The target is the proposed lipoate regulatory protein YbeD from Sandaracinus amylolyticus.

Target sequence: MIRAGARYDHLMSNARPTLTYPLEWEYRVIGADEADLRSAIVTVMGSRAHSVAEPRRSREGRWISLHVVLIVHTEQERDDLHRELVAHPAVRLVM

Starting nanobody, numbered sequentially along the chain: QVQLVESGGGLVQAEGSLRLSCLVSGDIDDIFRMGWYRQAPGKQREFVARIGALGVTNYADSVRGRFTISKDNSKKTLYLQMGSLQPEDTAVYYCRLESWDDYWGQGTQVTVSS

Computed backbone of the complex, before any changes:
Amino acid sequence: MIRAGARYDHLMSNARPTLTYPLEWEYRVIGADEADLRSAIVTVMGSRAHSVAEPRRSREGRWISLHVVLIVHTEQERDDLHRELVAHPAVRLVM
Amino acid sequence: QVQLVESGGGLVQAEGSLRLSCLVSGDIDDIFRMGWYRQAPGKQREFVARIGALGVTNYADSVRGRFTISKDNSKKTLYLQMGSLQPEDTAVYYCRLESWDDYWGQGTQVTVSS
């Protein structure tokens, strides 16, 4: 079973770390279909430069993850991208 | 069965240095991210540093410039090099590993005396 990272982070802290922006950020985007995930990432990222690593597959083969790296310029941008990825129908989980 | 074992904690004087290690044992098929967190008495556990599968590192502002996270994949070990230690760095330090599941170590005590 894939665990939601947000659930665990909620249990750990009510306070978020203070980070200095701009910074490089890595998302792990998980879903059932690689082509759909890639389309979701393109849609959410828009004109933002980003890179996507080779897909990784769960041991049972049911889930695929894609690692996305980009420079985010503010905490709000980082949070907005996370929210948009989570909201996309192709995306099961974002970490 | 995955286990994370921290080591390298101890008592150190202010301005001193320590290097923490976290040994990963067991069979893990996909590691996304590893990191260090700390918890001082009476406080919530807080993020210290993380390193992603693609080498992306992030640091809490309170430790940026003083601490360096790194990993050695051949030894299955995560490191935290801590420099310019201050009493406010006193805490139990925990190793975290994020894969398809989420794993935590038991923690190692770091105590910085003034």

All structures here are predicted, and every binding outcome rests on scoring their interfaces, not on measurement.

## Candidate 1: V56R

Val56, in the binder's CDR2, rests against the target's strand residues Glu24, Glu26 and Val69. Its replacement by arginine is predicted to be strongly deleterious, and the starting design remains the incumbent. No reliable binding arrangement emerges. Although the glutamates offer complementary charge, the site probably suits a compact, nonpolar side chain better than a long, flexible one.

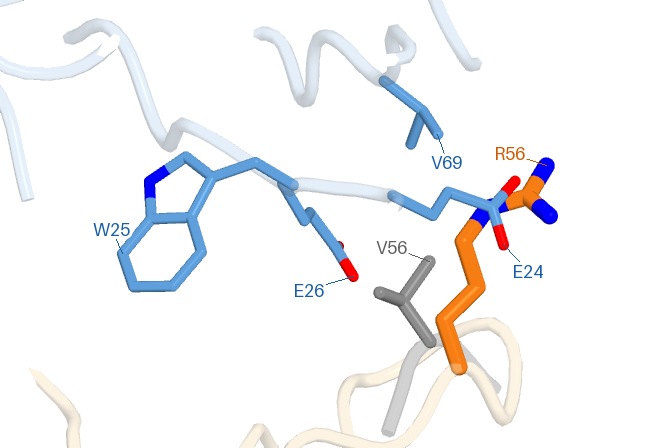
V56R overlaid on the incumbent's pose near target Glu24, Trp25, Glu26 and Val69, with the old side chain gray, the new one orange and target residues blue. In every panel, a dashed line is a polar contact in that particular model; the description keeps to bonds found in a majority of the models.

## Candidate 2: D30W

In CDR1, Asp30 forms salt bridges with the target's Arg28 and Arg56. With tryptophan here, the modelled interaction gets much weaker, and the complex cannot be placed with confidence. The likely cause is that a bulky, neutral ring leaves both arginines without their acidic partner.

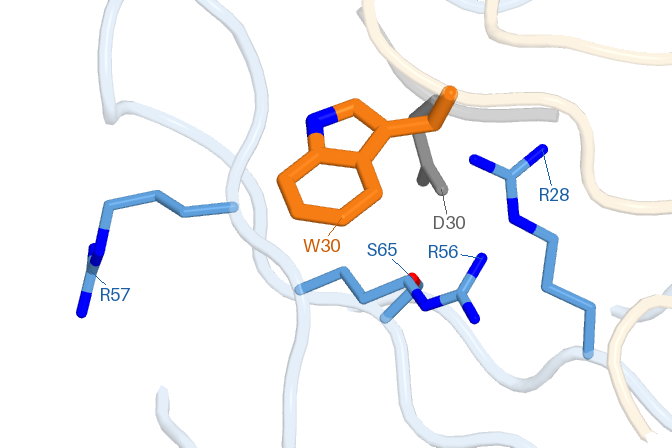
D30W overlaid on the incumbent's pose, beside target Arg28, Arg56, Arg57 and Ser65.

## Candidate 3: F32L

Phe32 of CDR1 lies against the target's Glu26, Tyr27, Arg28, His67 and Met95. The leucine candidate is a far poorer predicted binder. Leu32 retains only Arg28 and Met95. Binder Arg33 gains a hydrogen bond to the backbone of target Glu26, but binder Ile31 loses its backbone hydrogen bond to target Arg56. Hydrophobicity alone seems insufficient to replace the broad, flat ring.

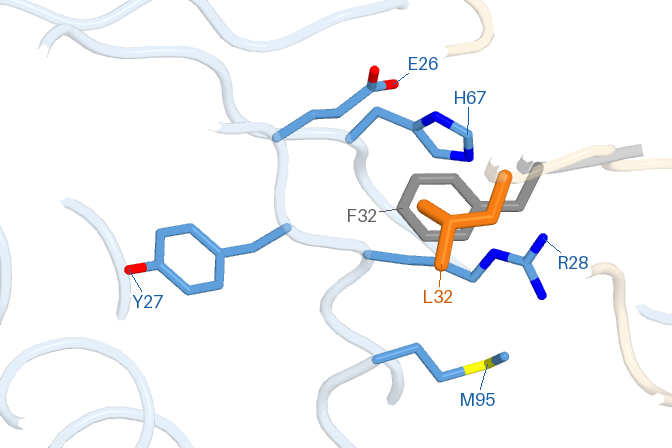
F32L among target Glu26, Tyr27, Arg28, His67 and Met95.

## Candidate 4: I28M and D102G

Ile28 in CDR1 only grazes the target's Arg59, while Asp102 in CDR3 has no consistent target contact. Together, the replacements are predicted to be severely damaging, and the binder's placement becomes uncertain. Lost contacts do not explain this, and the pair alone cannot show which replacement is responsible.

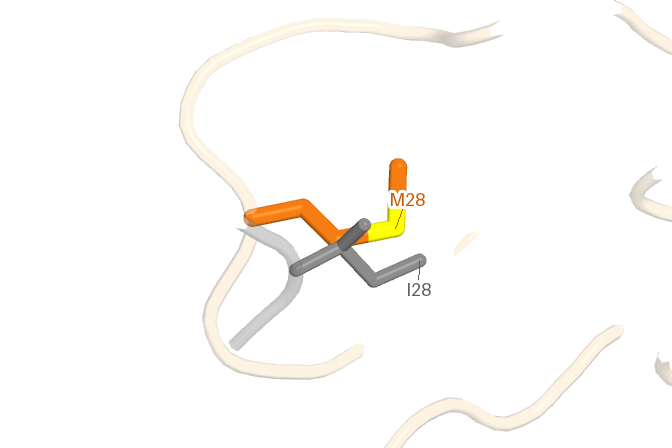
I28M overlaid on the incumbent's pose, with no target residue near enough to draw.

## Candidate 5: F32V

Valine takes the place of the binder ring that spans target Glu26, Tyr27, Arg28, His67 and Met95. This candidate is inferior by the score, though less drastically than the leucine one. Val32 likewise reaches only Arg28 and Met95, and the binder shifts, breaking the salt bridge from its Asp30 to target Arg56. Both aliphatic residues appear to underfill the site; the contacts do not make clear why the smaller costs less.

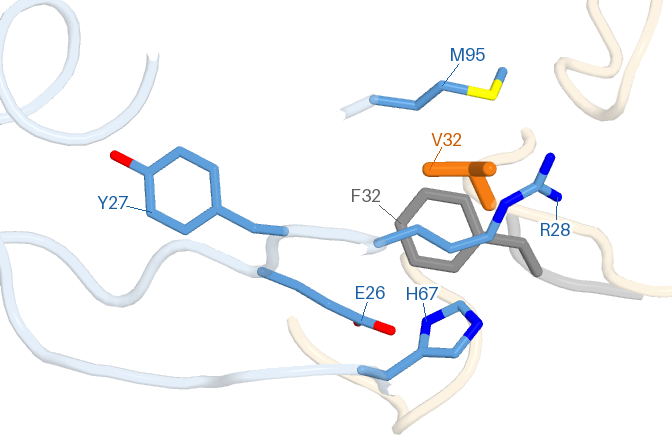
F32V with target Glu26, Tyr27, Arg28, His67 and Met95.

## Candidate 6: D29T and R33L

Both positions belong to CDR1, where Asp29 makes a salt bridge with the target's Arg59 and Arg33 lightly brushes its Glu26 and Met95. The modelled interaction gets much weaker, leaving no dependable pose. Threonine cannot preserve the charge pair, and leucine removes a positive charge near Glu26, so either replacement could contribute.

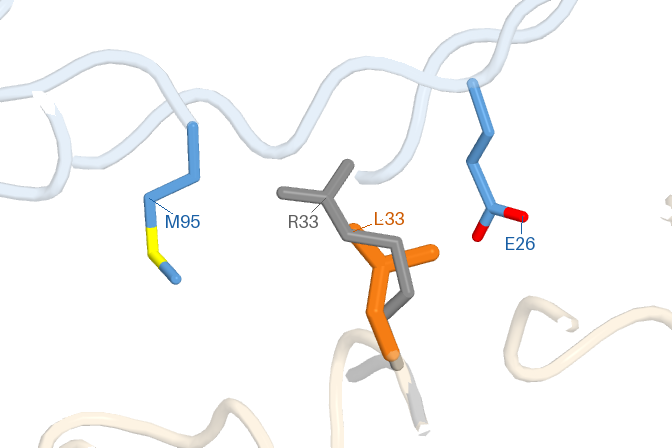
R33L overlaid on the incumbent's pose, near target Glu26 and Met95.

## Candidate 7: D102G

Binder Asp102, which has no lasting contact with the target, now becomes glycine on its own. The replacement is predicted to be strongly deleterious, again without a credible pose. It therefore suffices to account for the result of candidate 4, leaving the effect of I28M unknown. Contacts offer no explanation, but glycine may make CDR3 too flexible.

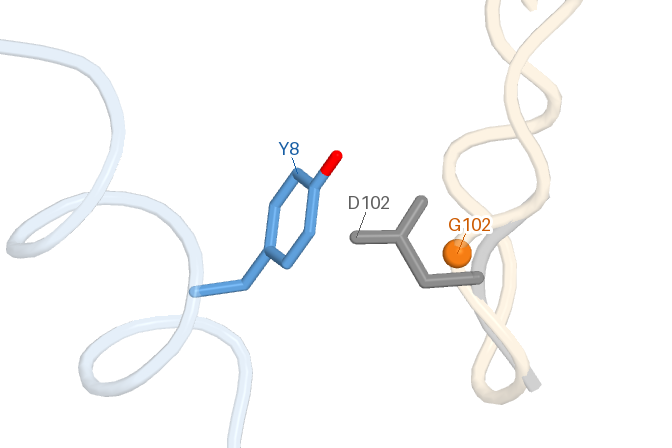
D102G overlaid on the incumbent's pose, near target Tyr8.

## Candidate 8: L54K and W100Y

Leu54 in CDR2 contacts the target's Glu26 and Ala53. Trp100 in CDR3 covers target Ile2, Arg28, Ile30, Arg57, Ser58, Trp63 and Ser65. The double replacement gives a poorer predicted binder, docked in a different way. Lys54 hydrogen-bonds to target Ser51 and touches Val69, while Tyr100 lies against target Asp79 and His82. The original arrangement seems to be destabilized, though neither replacement can be singled out.

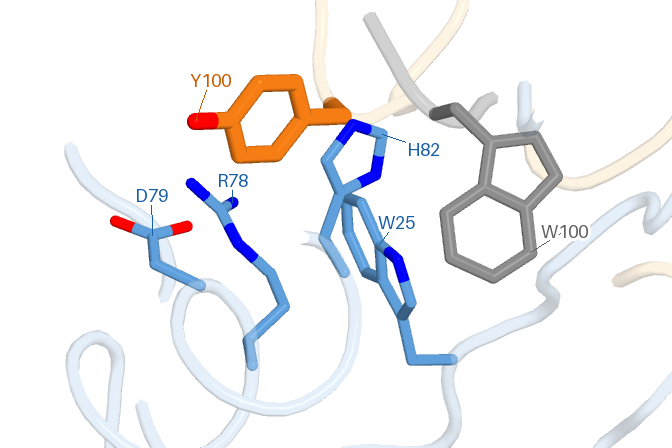
W100Y with the incumbent overlaid on the new pose, near target Trp25, Arg78, Asp79 and His82.

## Candidate 9: G52R

Gly52, in CDR2, makes only marginal contact with the target's Glu26. Arginine at this position is predicted to be highly damaging, and no convincing complex forms. As at position 56, nearby glutamates are not enough to favor arginine, perhaps because its charged tip cannot reach them in a useful geometry.

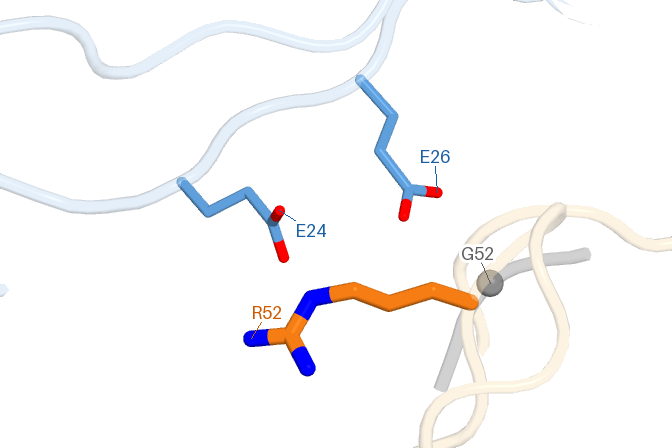
G52R beside target Glu24 and Glu26.

## Candidate 10: R50Y

Arg50 of CDR2 leans on the target's Trp25. The tyrosine candidate is inferior by the score. Tyr50 still meets Trp25, and binder Tyr37 and Phe47 gain contacts with target Ala15 and Leu19, respectively. However, binder Val56 loses target Glu26 and binder Asn58 loses Trp25. A rigid ring may disturb these neighbors, and it gives up any cation–π attraction between arginine and tryptophan.

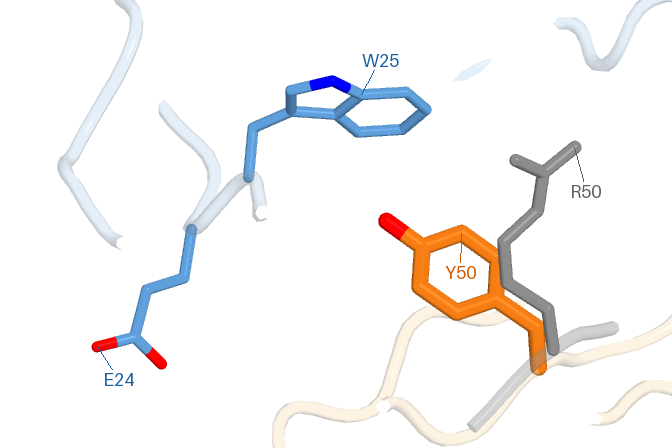
R50Y next to target Glu24 and Trp25.

## Candidate 11: N58Y

Asn58, also in CDR2, hydrogen-bonds to the backbone of target Glu24 and sits against Trp25. When it becomes tyrosine, the modelled interaction gets much weaker and the docking is unresolved. A short amide is well suited to bonding with an exposed strand backbone, whereas tyrosine probably carries its polar group too far out.

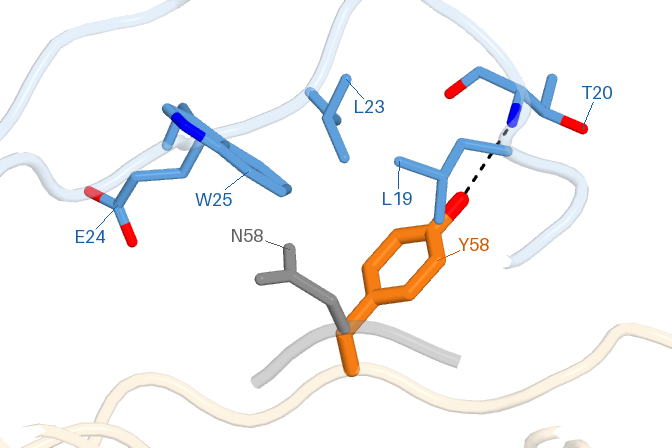
N58Y among target Leu19, Thr20, Leu23, Glu24 and Trp25.

## Candidate 12: F32K and G52P

These replacements remove the binder's ring from the target patch of Glu26, Tyr27, Arg28, His67 and Met95, and its glycine from beside Glu26. The result is a far poorer predicted binder with no trustworthy pose. Lysine would bring positive charge toward target Arg28, and proline could distort CDR2, but their effects cannot be separated.

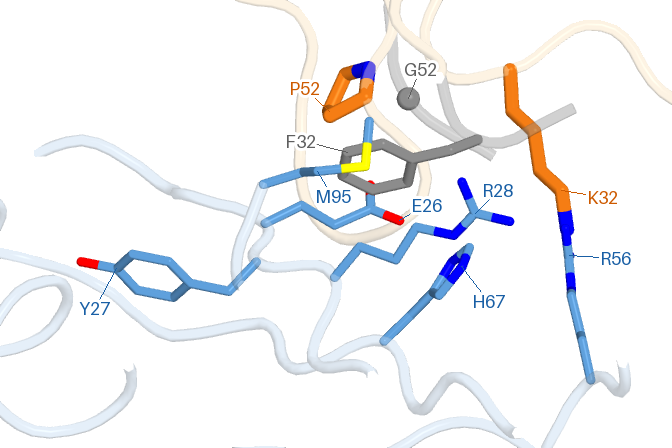
F32K and G52P overlaid on the incumbent's pose, with target Glu26, Tyr27, Arg28, Arg56, His67 and Met95.

## Candidate 13: F32R

Here arginine alone replaces binder Phe32, in the same patch between target Glu26 and Met95. The change is predicted to be strongly deleterious, and the binder finds no well-defined placement. Repulsion from target Arg28 may add to the loss of the ring. Since leucine and valine also fall short, the shared problem is probably the missing aromatic surface.

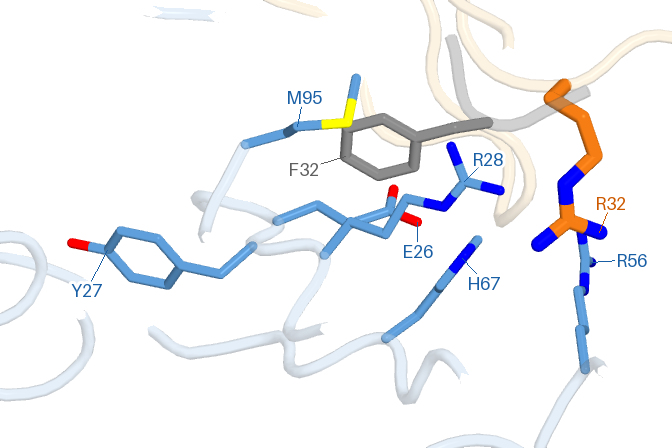
F32R overlaid on the incumbent's pose, with target Glu26, Tyr27, Arg28, Arg56, His67 and Met95.

## Candidate 14: D27L and L54R

Asp27 in CDR1 forms a salt bridge with the target's Arg59, and Leu54 in CDR2 touches its Glu26 and Ala53. This candidate is inferior by the score, so the starting design is still the incumbent. The binder adopts another pose, with Leu27 against target Met95 and Arg54 hydrogen-bonded to target Ser51. The resemblance to candidate 8 suggests that a basic residue at position 54 encourages redocking, although neither candidate tests this alone.

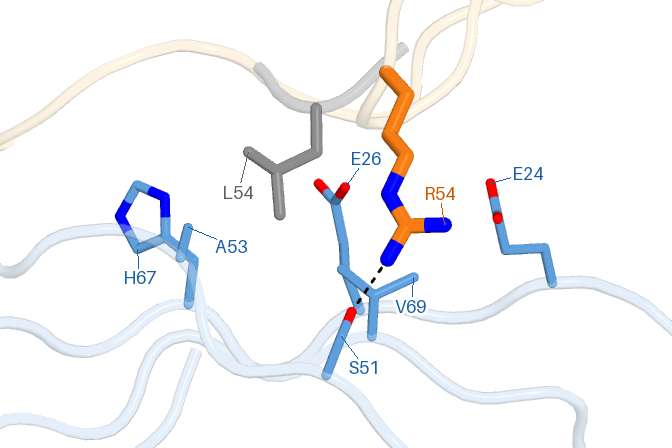
L54R near target Glu24, Glu26, Ser51, Ala53, His67 and Val69.

## Candidate 15: D101L

Asp101 in CDR3 has only a glancing contact with the target's Met1. Leucine is predicted to be very damaging here, and no reliable pose results. So slight a contact does not explain the loss. The aspartate may instead support the loop's shape or the binder's attraction to basic target residues.

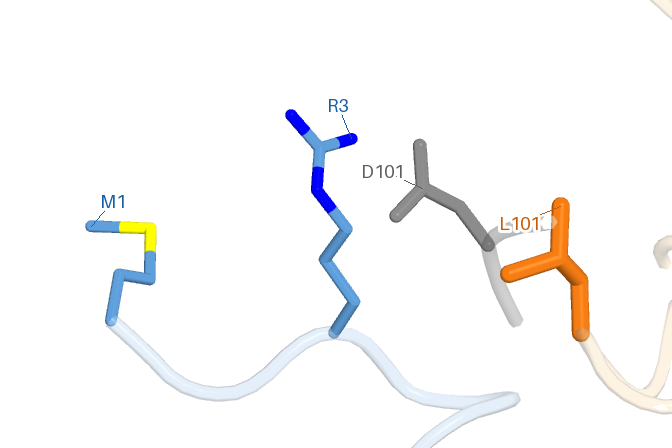
D101L overlaid on the incumbent's pose, near target Met1 and Arg3.

## Candidate 16: W100D

A small acid replaces binder Trp100, which spreads across target Ile2, Arg28, Ile30, Arg57, Ser58, Trp63 and Ser65. The replacement is predicted to be beneficial, and this candidate becomes the incumbent.

Asp100 exchanges that packing for a salt bridge with target Arg28. In CDR2, the backbones of Ala53 and Leu54 gain hydrogen bonds to target Glu26, and Leu54 reaches target His67. Framework Asp61 meanwhile loses target Thr18 and Leu19. Charge complementarity, together with closer seating of CDR2, apparently outweighs the tryptophan's extensive contact.

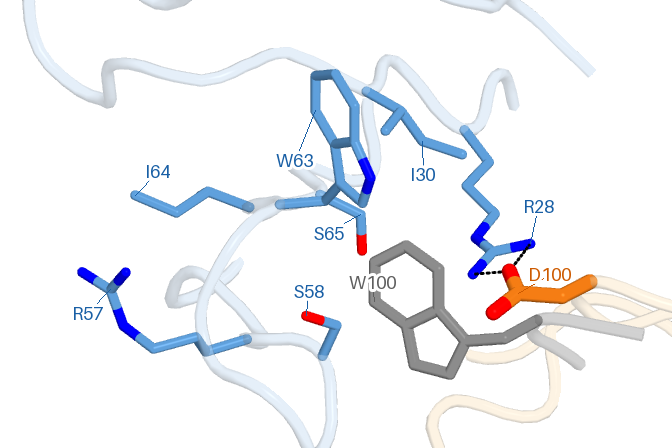
W100D with target Arg28, Ile30, Arg57, Ser58, Trp63, Ile64 and Ser65.

## Candidate 17: G52F

In the incumbent carrying W100D, Gly52 still scarcely meets the target's Glu26. With phenylalanine in its place, the modelled interaction gets stronger, and the replacement is retained. Phe52 lies against target Trp25 and Glu26, although binder Ala53 gives up its backbone hydrogen bond to Glu26. The ring probably fills space that glycine leaves empty. Arginine's earlier result may thus reflect charge or shape more than bulk, with the caveat that it was tested without W100D.

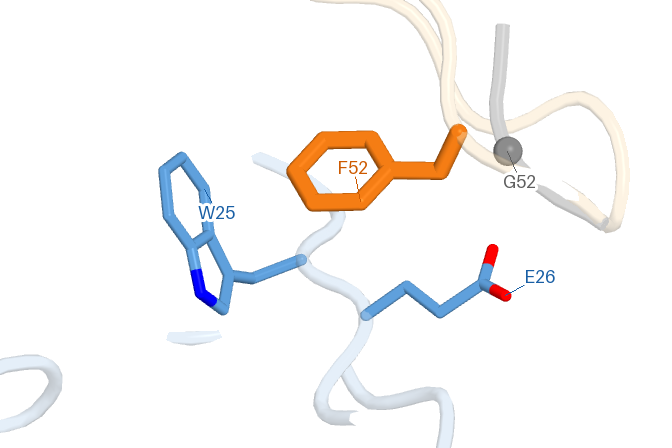
G52F beside target Trp25 and Glu26.

## Candidate 18: A53L and D102Y

In the incumbent with W100D and G52F, Ala53 of CDR2 grazes target Glu26 and His67, and Asp102 of CDR3 grazes target Leu11. The pair is predicted to be advantageous, and both replacements are kept.

The pose shifts, Leu53 settles against target Arg56 and His67, and binder Asp30 adds a backbone hydrogen bond to target Arg28. Tyr102 only skims target Asp9. The added packing makes Leu53 a plausible contributor, but neither replacement is isolated. Position 102 can evidently do without its charge in this setting, consistent with glycine's cost arising from flexibility.

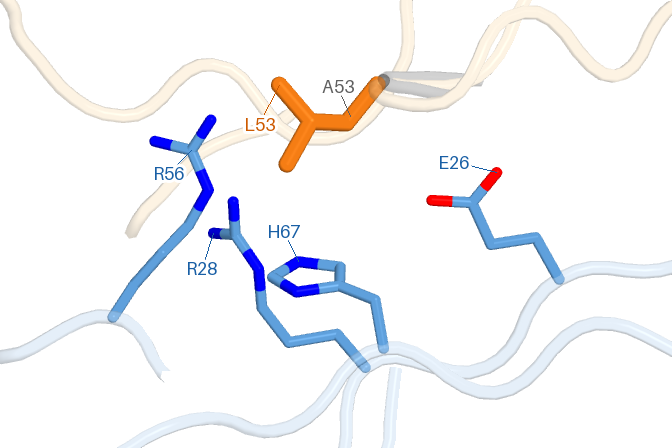
A53L among target Glu26, Arg28, Arg56 and His67.

## What the predictions favor

The best design combines G52F, A53L, W100D and D102Y. It is a far better predicted binder than the starting nanobody, and its interface is modelled with confidence.

Final sequence: QVQLVESGGGLVQAEGSLRLSCLVSGDIDDIFRMGWYRQAPGKQREFVARIFLLGVTNYADSVRGRFTISKDNSKKTLYLQMGSLQPEDTAVYYCRLESDDYYWGQGTQVTVSS

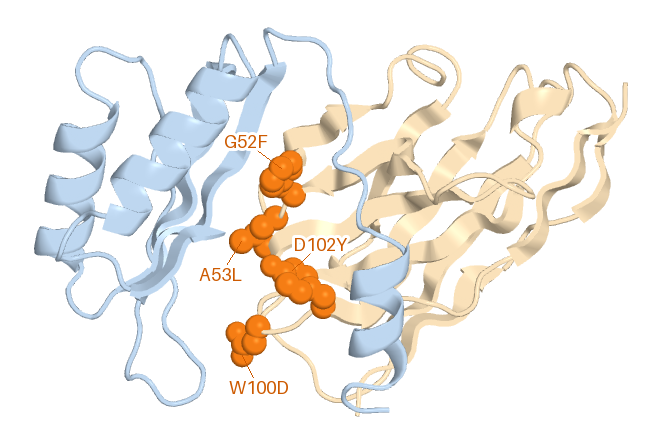
The whole final complex, with the target pale blue, the binder pale orange and side chains that differ from the start as orange spheres.

The predictions favor acidic binder residues facing the target's arginines: Asp30 with Arg28 and Arg56, and Asp27 and Asp29 with Arg59, although the latter two are changed only alongside other replacements. Aspartate is also preferred to tryptophan at position 100, even though its salt bridge is not among the final design's main contacts. Between the acidic sites, binder position 32 calls for phenylalanine, which covers target Glu26 to Arg28, His67 and Met95 as none of the tested alternatives does.

Along the target's Glu24 to Glu26 strand and the adjoining His67 and Val69, the models favor a largely nonpolar CDR2, with an aromatic ring at 52 and aliphatic side chains at 53, 54 and 56. Asn58 supplies a short hydrogen-bonding group for the target backbone, and Arg50 is preferred to tyrosine. At the periphery, binder Arg45, Phe47, Asp61 and Trp104 meet target Met12, Pro17 and Leu19, Thr20, and Asp9, respectively, but these positions are untested.

The predictions argue against adding basic residues at binder positions 32, 52, 56 and probably 54, despite the nearby glutamates, and against large rings at 30 and 58. They also disfavor leucine at 101 and glycine at 102, CDR3 positions that matter even with little direct contact to the target.